# Design review of a minibinder against a PadR family regulator

The starting design was a 73-residue minibinder with three helices, modelled against a PadR family transcriptional regulator from Actinomycetes.

Target sequence: MQEPTFLILTALAAEPAHGYGVIRAVETLSNGDVVLRPGTLYGALDRLAEQGLVEVDREEAIDGRLRRYYRLTDSGAAALAAQVARLRRNADAAEARLRRPAGGPALGPAQPGMA

Starting binder sequence: EKTYSKKEVDKILKELAYKYIKDKKLADMYAFQFFEFIFGGEDYEDDDAVVSASKLNDKLEDMKEFFIKNFGQ

The binder's second helix lay across the site. Its Phe34 and Phe37 met the target's helices around Pro38 and Tyr42, while its Phe32 rested on the target's strands around Ile62 and Arg67. From the third helix, binder Phe66 covered target Gly39, Tyr42 and Gly43. Salt bridges joined binder Asp10 to target Arg65, binder Glu36 to target Arg67, and binder Asp58 and Asp62 to target Arg37.

All structures and outcomes here were computed by prediction, and none was measured in an experiment. Each step was made on the running best, initially the starting design, and compared with it.

## Step 1: F37Y and D58Q

Binder Phe37 touched target Gly19, Tyr20, Ile23, Pro38 and Tyr42, and Asp58, in the third helix, paired with target Arg37. Together the mutations were expected to hurt. Tyr37 retained only target Ile23 and Pro38, and Gln58 made no lasting contact. Either a poorly accommodated hydroxyl or the missing salt bridge could have been responsible.

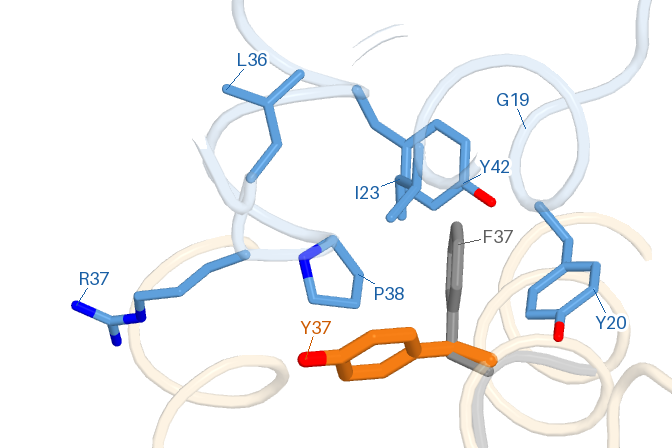
F37Y near target Tyr20, Ile23, Pro38 and Tyr42, with the old side chain gray, the new one orange and target residues blue. Here and below, any dashes link polar atoms that lie close in one sampled model; the text goes by what most predictions agree on, which may be fewer bonds.

## Step 2: G41I and F66L

Gly41, in a binder loop, grazed target Tyr20, while Phe66 covered target Gly39, Tyr42 and Gly43. This pair was expected to hurt. Ile41 reached target His18 and Tyr20, and binder Tyr30 gained a hydrogen bond to target Asp46, but the new leucine missed target Gly43. Reduced coverage there may have outweighed the gains, though the step did not separate the mutations.

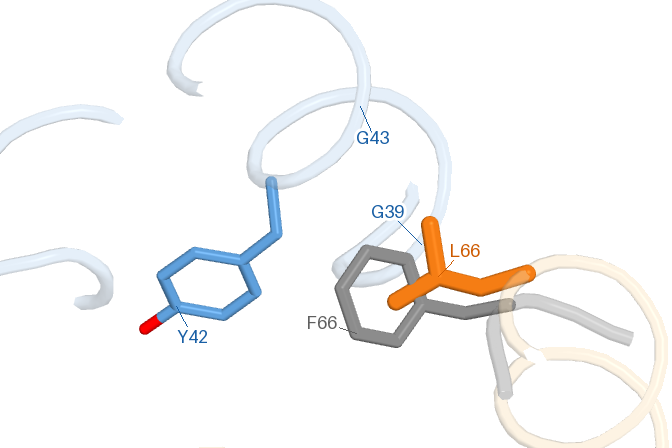
F66L beside target Gly39, Tyr42 and Gly43.

## Step 3: F37R

Arginine replaced binder Phe37, whose ring sat among target Tyr20, Ile23, Pro38 and Tyr42. The mutation was expected to hurt badly. The binder could no longer be placed with confidence, so its contacts were unknown. Burying a charge in a largely nonpolar patch was a plausible cause.

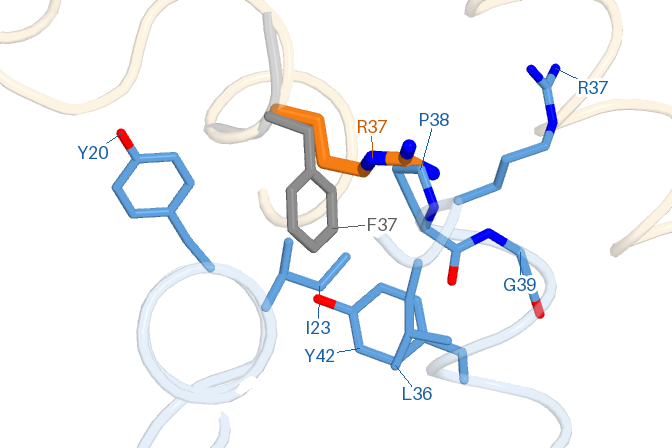
F37R, laid onto the earlier design's pose, near target Tyr20, Ile23, Pro38 and Tyr42.

## Step 4: K59L

Lys59, in the binder's third helix, only brushed target Pro38. Leucine there was expected to help, and the variant became the running best. Leu59 settled against that proline, although binder Phe32 lost touch with target Leu66. A compact hydrophobic side chain probably suited the nonpolar proline ring better than a flexible, charged one.

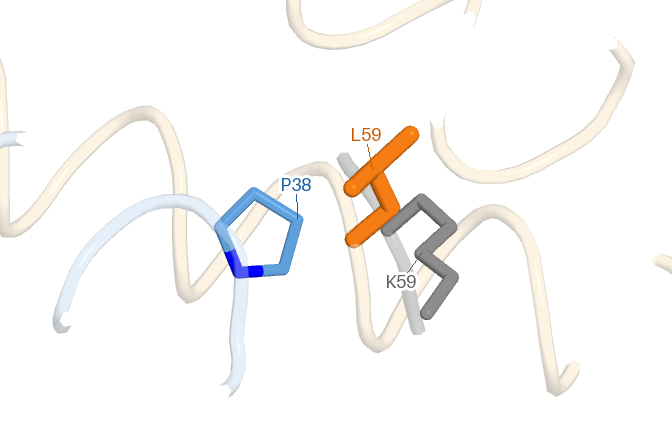
K59L beside target Pro38.

## Step 5: F37Y and L59K

In the running best, binder Phe37 lay against target Ile23 and Pro38, and Leu59 against the same proline. Changing both was expected to hurt considerably. Tyr37 kept both neighbours, whereas Lys59 held no steady contact. Undoing the previous gain probably explained part of the loss, and its size hinted that tyrosine added a cost not evident in the contacts.

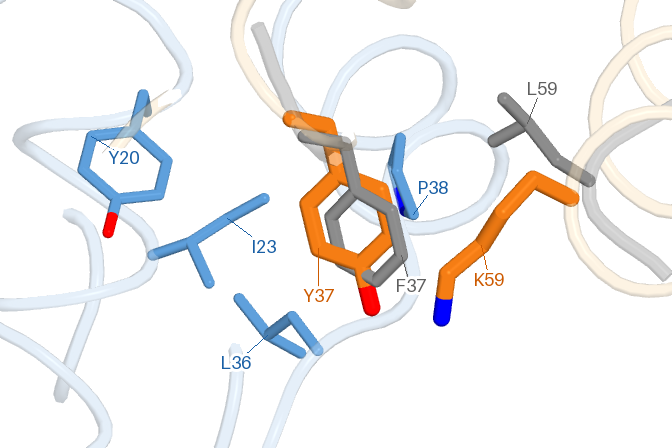
F37Y and L59K near target Tyr20, Ile23 and Pro38.

## Step 6: M29E

Met29, in the binder's second helix, rested on target Leu66 and Arg68. Glutamate in its place was expected to hurt. It kept target Leu66 and formed a salt bridge with target Arg68, but also approached target Glu59. The backbone of binder Gly41 lost a hydrogen bond to target Tyr20 as well. Repulsion between the acids may have outweighed the new pairing.

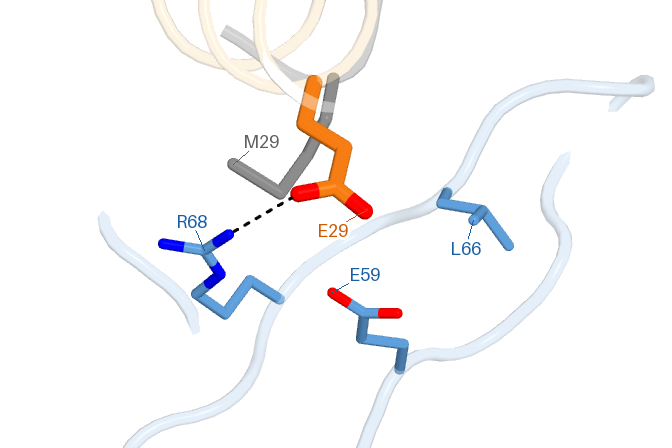
M29E among target Glu59, Leu66 and Arg68.

## Step 7: D10L and L26D

Binder Asp10, in the first helix, paired with target Arg65, and Leu26, in the second, scarcely reached target Arg68. The combination was expected to hurt. Leu10 leaned on target Arg65 without balancing its charge, Asp26 found no steady partner, and several other contacts shifted. Losing the salt bridge was a likely contributor, but neither mutation was tried alone.

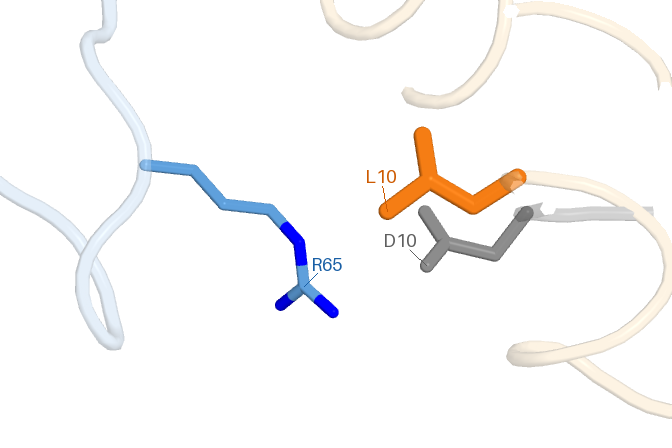
D10L beside target Arg65.

## Step 8: E36R

Glu36, in the binder's second helix, formed a salt bridge with target Arg67. Reversing its charge was expected to hurt. Arg36 stood close to that same arginine, probably turning attraction into repulsion. Binder Asp28 gained a salt bridge with target Arg65, but binder Lys14 also brought a positive charge near it.

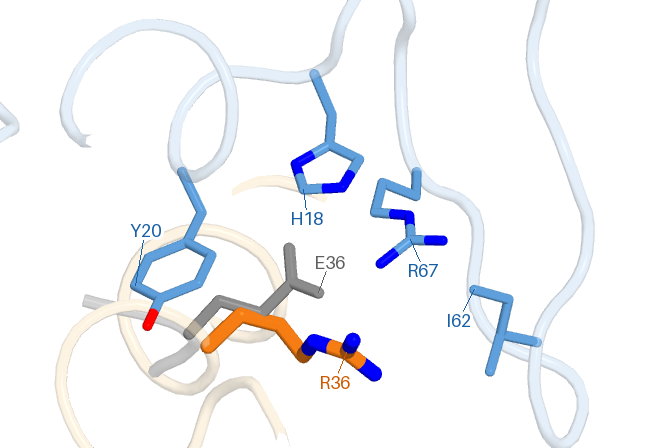
E36R near target His18, Tyr20, Ile62 and Arg67.

## Step 9: Y30E

Binder Tyr30, in the second helix, made only glancing contact with target Arg68. Its replacement was expected to hurt a great deal. Glu30 had no lasting contact with the target, and the interface contacts did not explain so large a loss. The aromatic ring may have supported the binder's own fold.

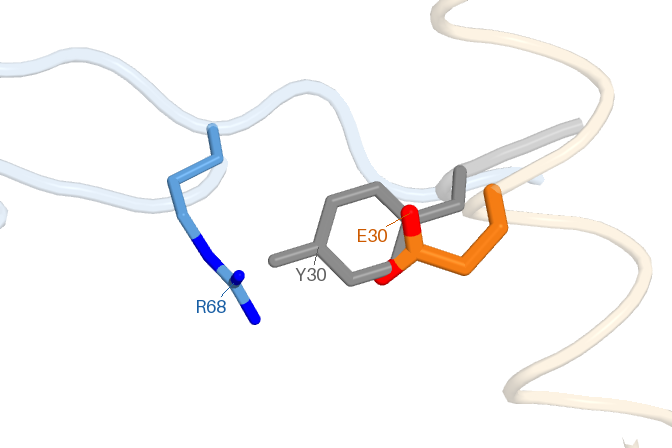
Y30E near target Arg68.

## Step 10: F66L

Binder Phe66, lying over target Gly39, Tyr42 and Gly43, was now changed by itself. The mutation was expected to hurt. Leucine again fell short of target Gly43, although binder Asn70 gained a hydrogen bond to target Asp46. Glycines leave a helix backbone exposed, and a flat ring probably covered that surface better than a shorter, branched side chain.

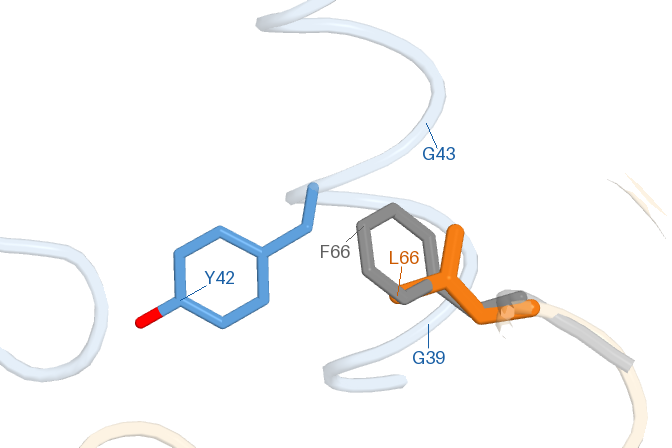
F66L with target Gly39, Tyr42 and Gly43.

## Step 11: Q33D

Gln33, in the binder's second helix, lay against target Tyr42. Aspartate was expected to hurt here. It kept that contact and added a hydrogen bond to the tyrosine, but binder Phe66 slipped off target Gly43. One hydrogen bond may have been too little to repay the partial burial of a charge.

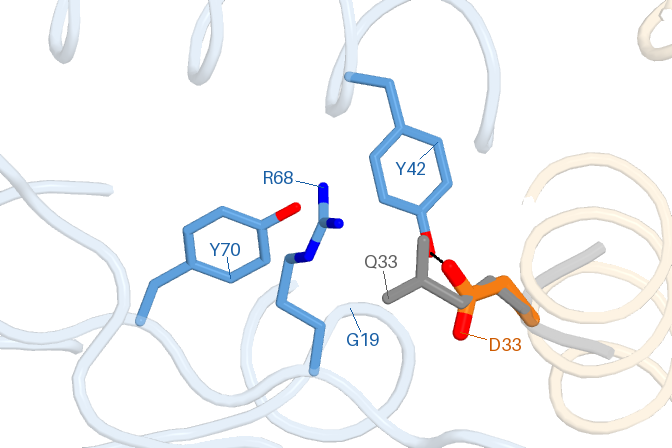
Q33D near target Tyr42, Arg68 and Tyr70.

## Step 12: F37H and F66Y

Binder Phe37 touched target Ile23 and Pro38, and Phe66 spanned target Gly39, Tyr42 and Gly43. These mutations were expected to help greatly, and both joined K59L in the running best. His37 rested on target Pro38. Tyr66 preserved the old ring's contacts and added a hydrogen bond to target Asp46. Gaining a polar partner without giving up coverage was an attractive explanation, but the credit belonged to the pair because neither was isolated.

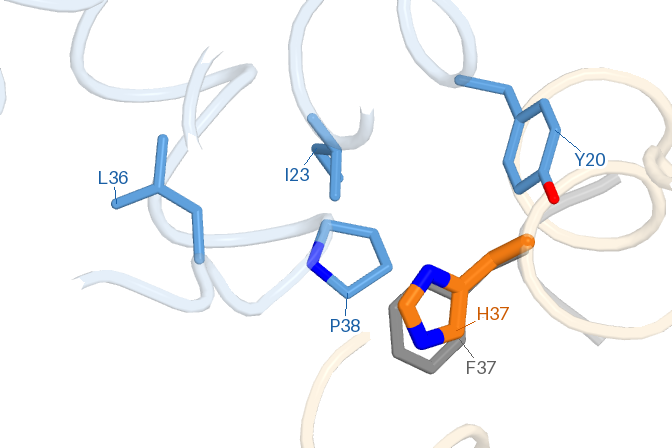
F37H near target Tyr20, Ile23 and Pro38.

## Step 13: N70R

Asn70, near the end of the binder's third helix, was just within reach of target Asp46. Arginine was expected to help, and it was carried into the running best. Arg70 formed a salt bridge with that aspartate, probably aided by its length as well as its charge. Elsewhere, binder Lys25 met target Leu66, and binder Asp58 lost a backbone hydrogen bond to target Arg37.

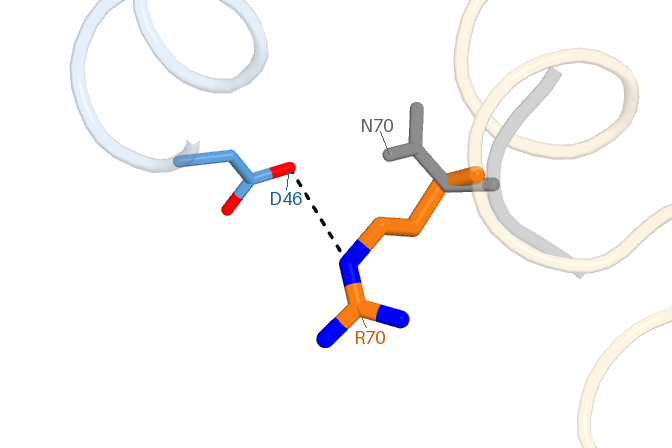
N70R beside target Asp46.

## Step 14: D28E

Binder Asp28, in the second helix, had no steady partner on the target. Lengthening it was expected to make little difference, and the running best stood. Glu28 also stayed unengaged, while binder Lys25 left target Leu66. Exchanging one acid for another outside the contact surface presumably changed little.

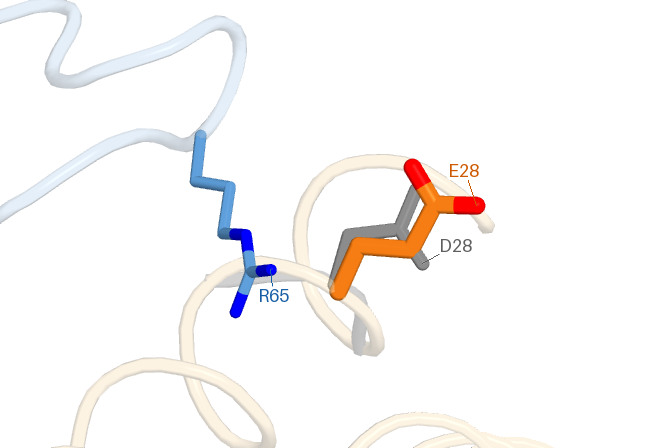
D28E near target Arg65.

## Step 15: Y44M

Tyr44, in a binder loop, touched target Ile62 and hydrogen-bonded to target Asp63. Methionine was expected neither to help nor to hurt, and it was not kept. Met44 held neither contact, which suggested that this loop interaction contributed little despite its favorable appearance.

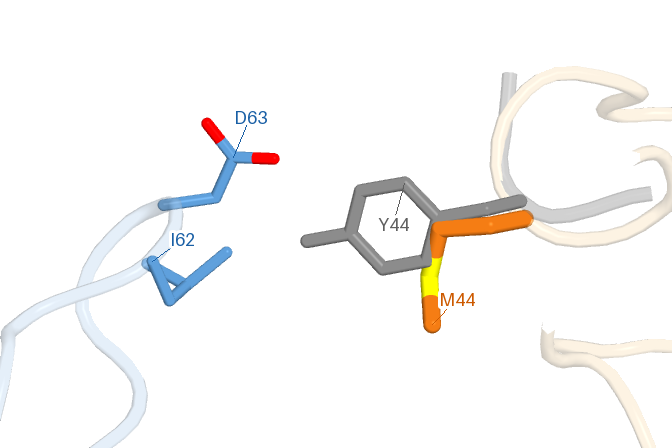
Y44M beside target Ile62 and Asp63.

## Step 16: D28E and H37T

Binder Asp28 was unengaged, while His37 now touched target Tyr20, Ile23 and Pro38 and hydrogen-bonded to target Tyr42. The pair was expected to be roughly neutral and was not adopted. Glu28 stayed free, Thr37 retained target Ile23 and Pro38, and binder Asp58 regained its salt bridge with target Arg37. In this setting, position 37 apparently needed neither a ring nor that hydrogen bond.

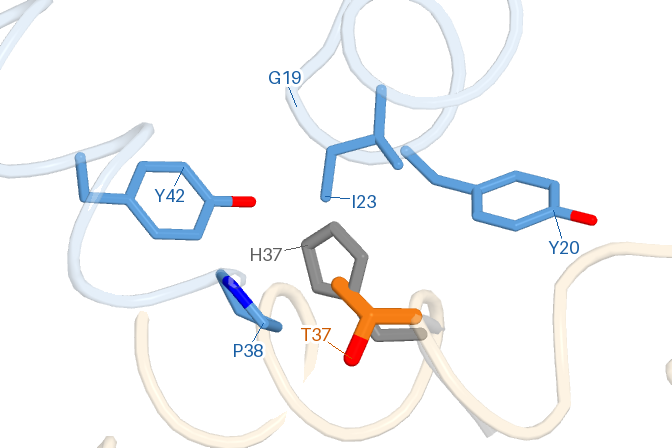
H37T among target Tyr20, Ile23, Pro38 and Tyr42.

## Step 17: F32I

From the second helix, binder Phe32 lay across target Ile62, Arg65 and Arg67. Isoleucine was expected to hurt severely. Of those partners, Ile32 reached only target Arg65. Hydrophobicity alone seemed insufficient, and the ring's breadth was probably needed to span the strands and the arginine side chains.

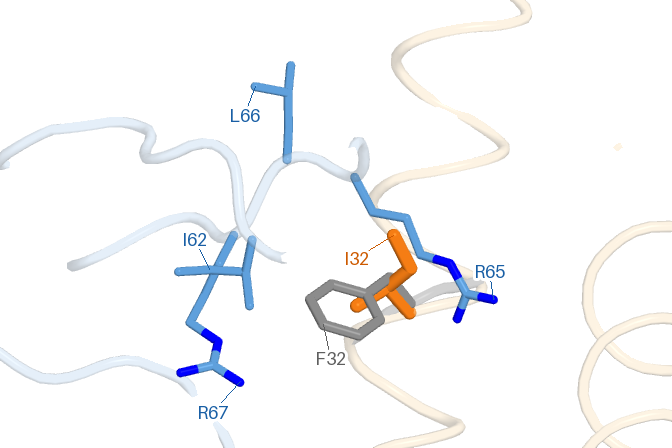
F32I against target Ile62, Arg65, Leu66 and Arg67.

## Step 18: D62E

Binder Asp62, in the third helix, lay against target Arg37 in a salt bridge and hydrogen-bonded to the backbone of target Gly39. The longer acid was expected to hurt. Glu62 preserved all these interactions, but binder Tyr66 lost contact with target Gly39. The extra methylene may have disturbed the close fit of the third helix.

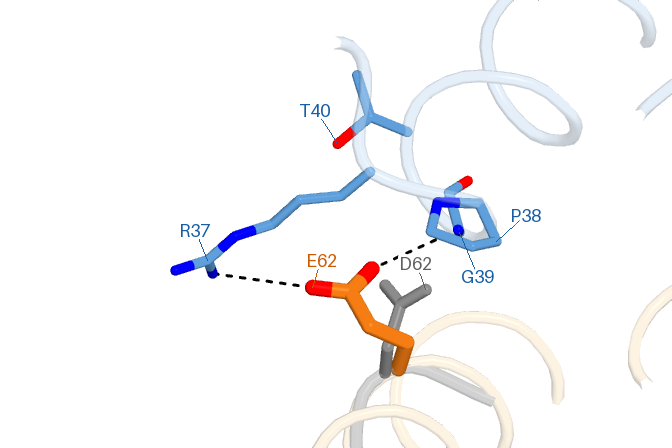
D62E near target Arg37, Pro38, Gly39 and Thr40.

## Step 19: K14D and Q33R

Binder Lys14, in the first helix, had no lasting target contact, and Gln33 rested on target Tyr42. Making both mutations was expected to hurt. Asp14 paired with target Arg65. Arg33 kept the tyrosine but pressed against target Arg68, which binder Met29 no longer touched. Crowded positive charges may have outweighed the new salt bridge, though the two effects were not separated.

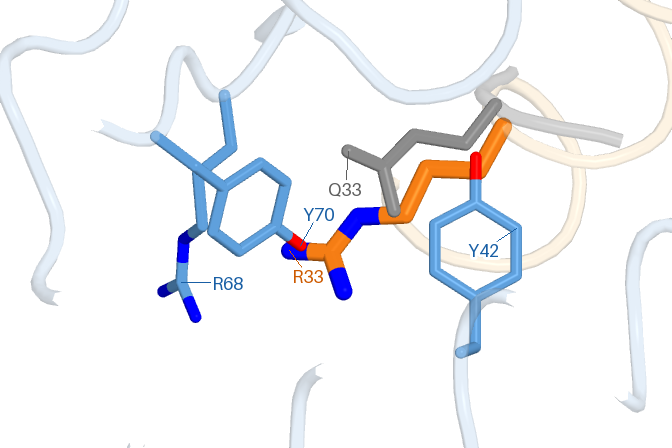
Q33R near target Tyr42, Arg68 and Tyr70.

## The final design: F37H, K59L, F66Y and N70R

The best design overall came from step 13. Its four mutations together were expected to help greatly relative to the start, and its interface was predicted with confidence.

Final binder sequence: EKTYSKKEVDKILKELAYKYIKDKKLADMYAFQFFEHIFGGEDYEDDDAVVSASKLNDLLEDMKEYFIKRFGQ

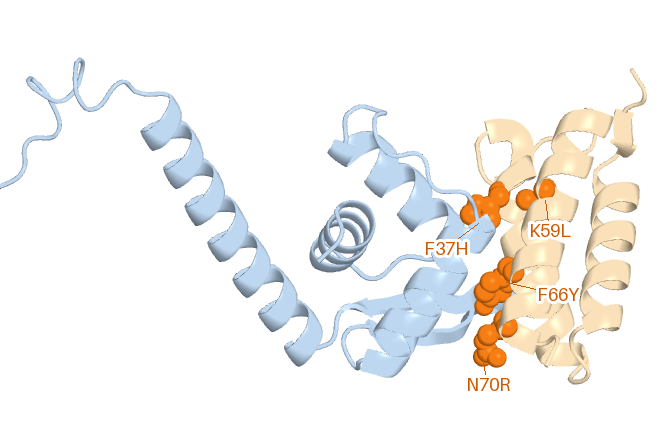
The whole final complex, with the target pale blue, the binder pale orange and the side chains changed by F37H, K59L, F66Y and N70R as orange spheres.

## What this target wanted from a binder

The predictions favored aromatic rings at two binder positions: Phe32 across the target's strands, and position 66 over target Gly39, Tyr42 and Gly43. Branched aliphatic replacements did worse at both. Tyr66 also reached target Asp46 and did well when introduced with His37. Around target Pro38, the predictions preferred leucine to lysine at binder position 59 and accepted phenylalanine, histidine or threonine at 37. Arginine there was strongly disfavored, and tyrosine appeared only in losing pairs.

The favored charges matched their surroundings: binder Glu36 facing target Arg67, the short Asp62 facing target Arg37, Arg70 facing target Asp46 and, less certainly, Asp10 facing target Arg65. Binder position 28 tolerated either acid, and the contacts of Tyr44 seemed dispensable. The predictions argued against reversing the charge of binder Glu36, lengthening Asp62, or putting charges in place of Met29, Tyr30 or Gln33, even where a new salt bridge or hydrogen bond formed.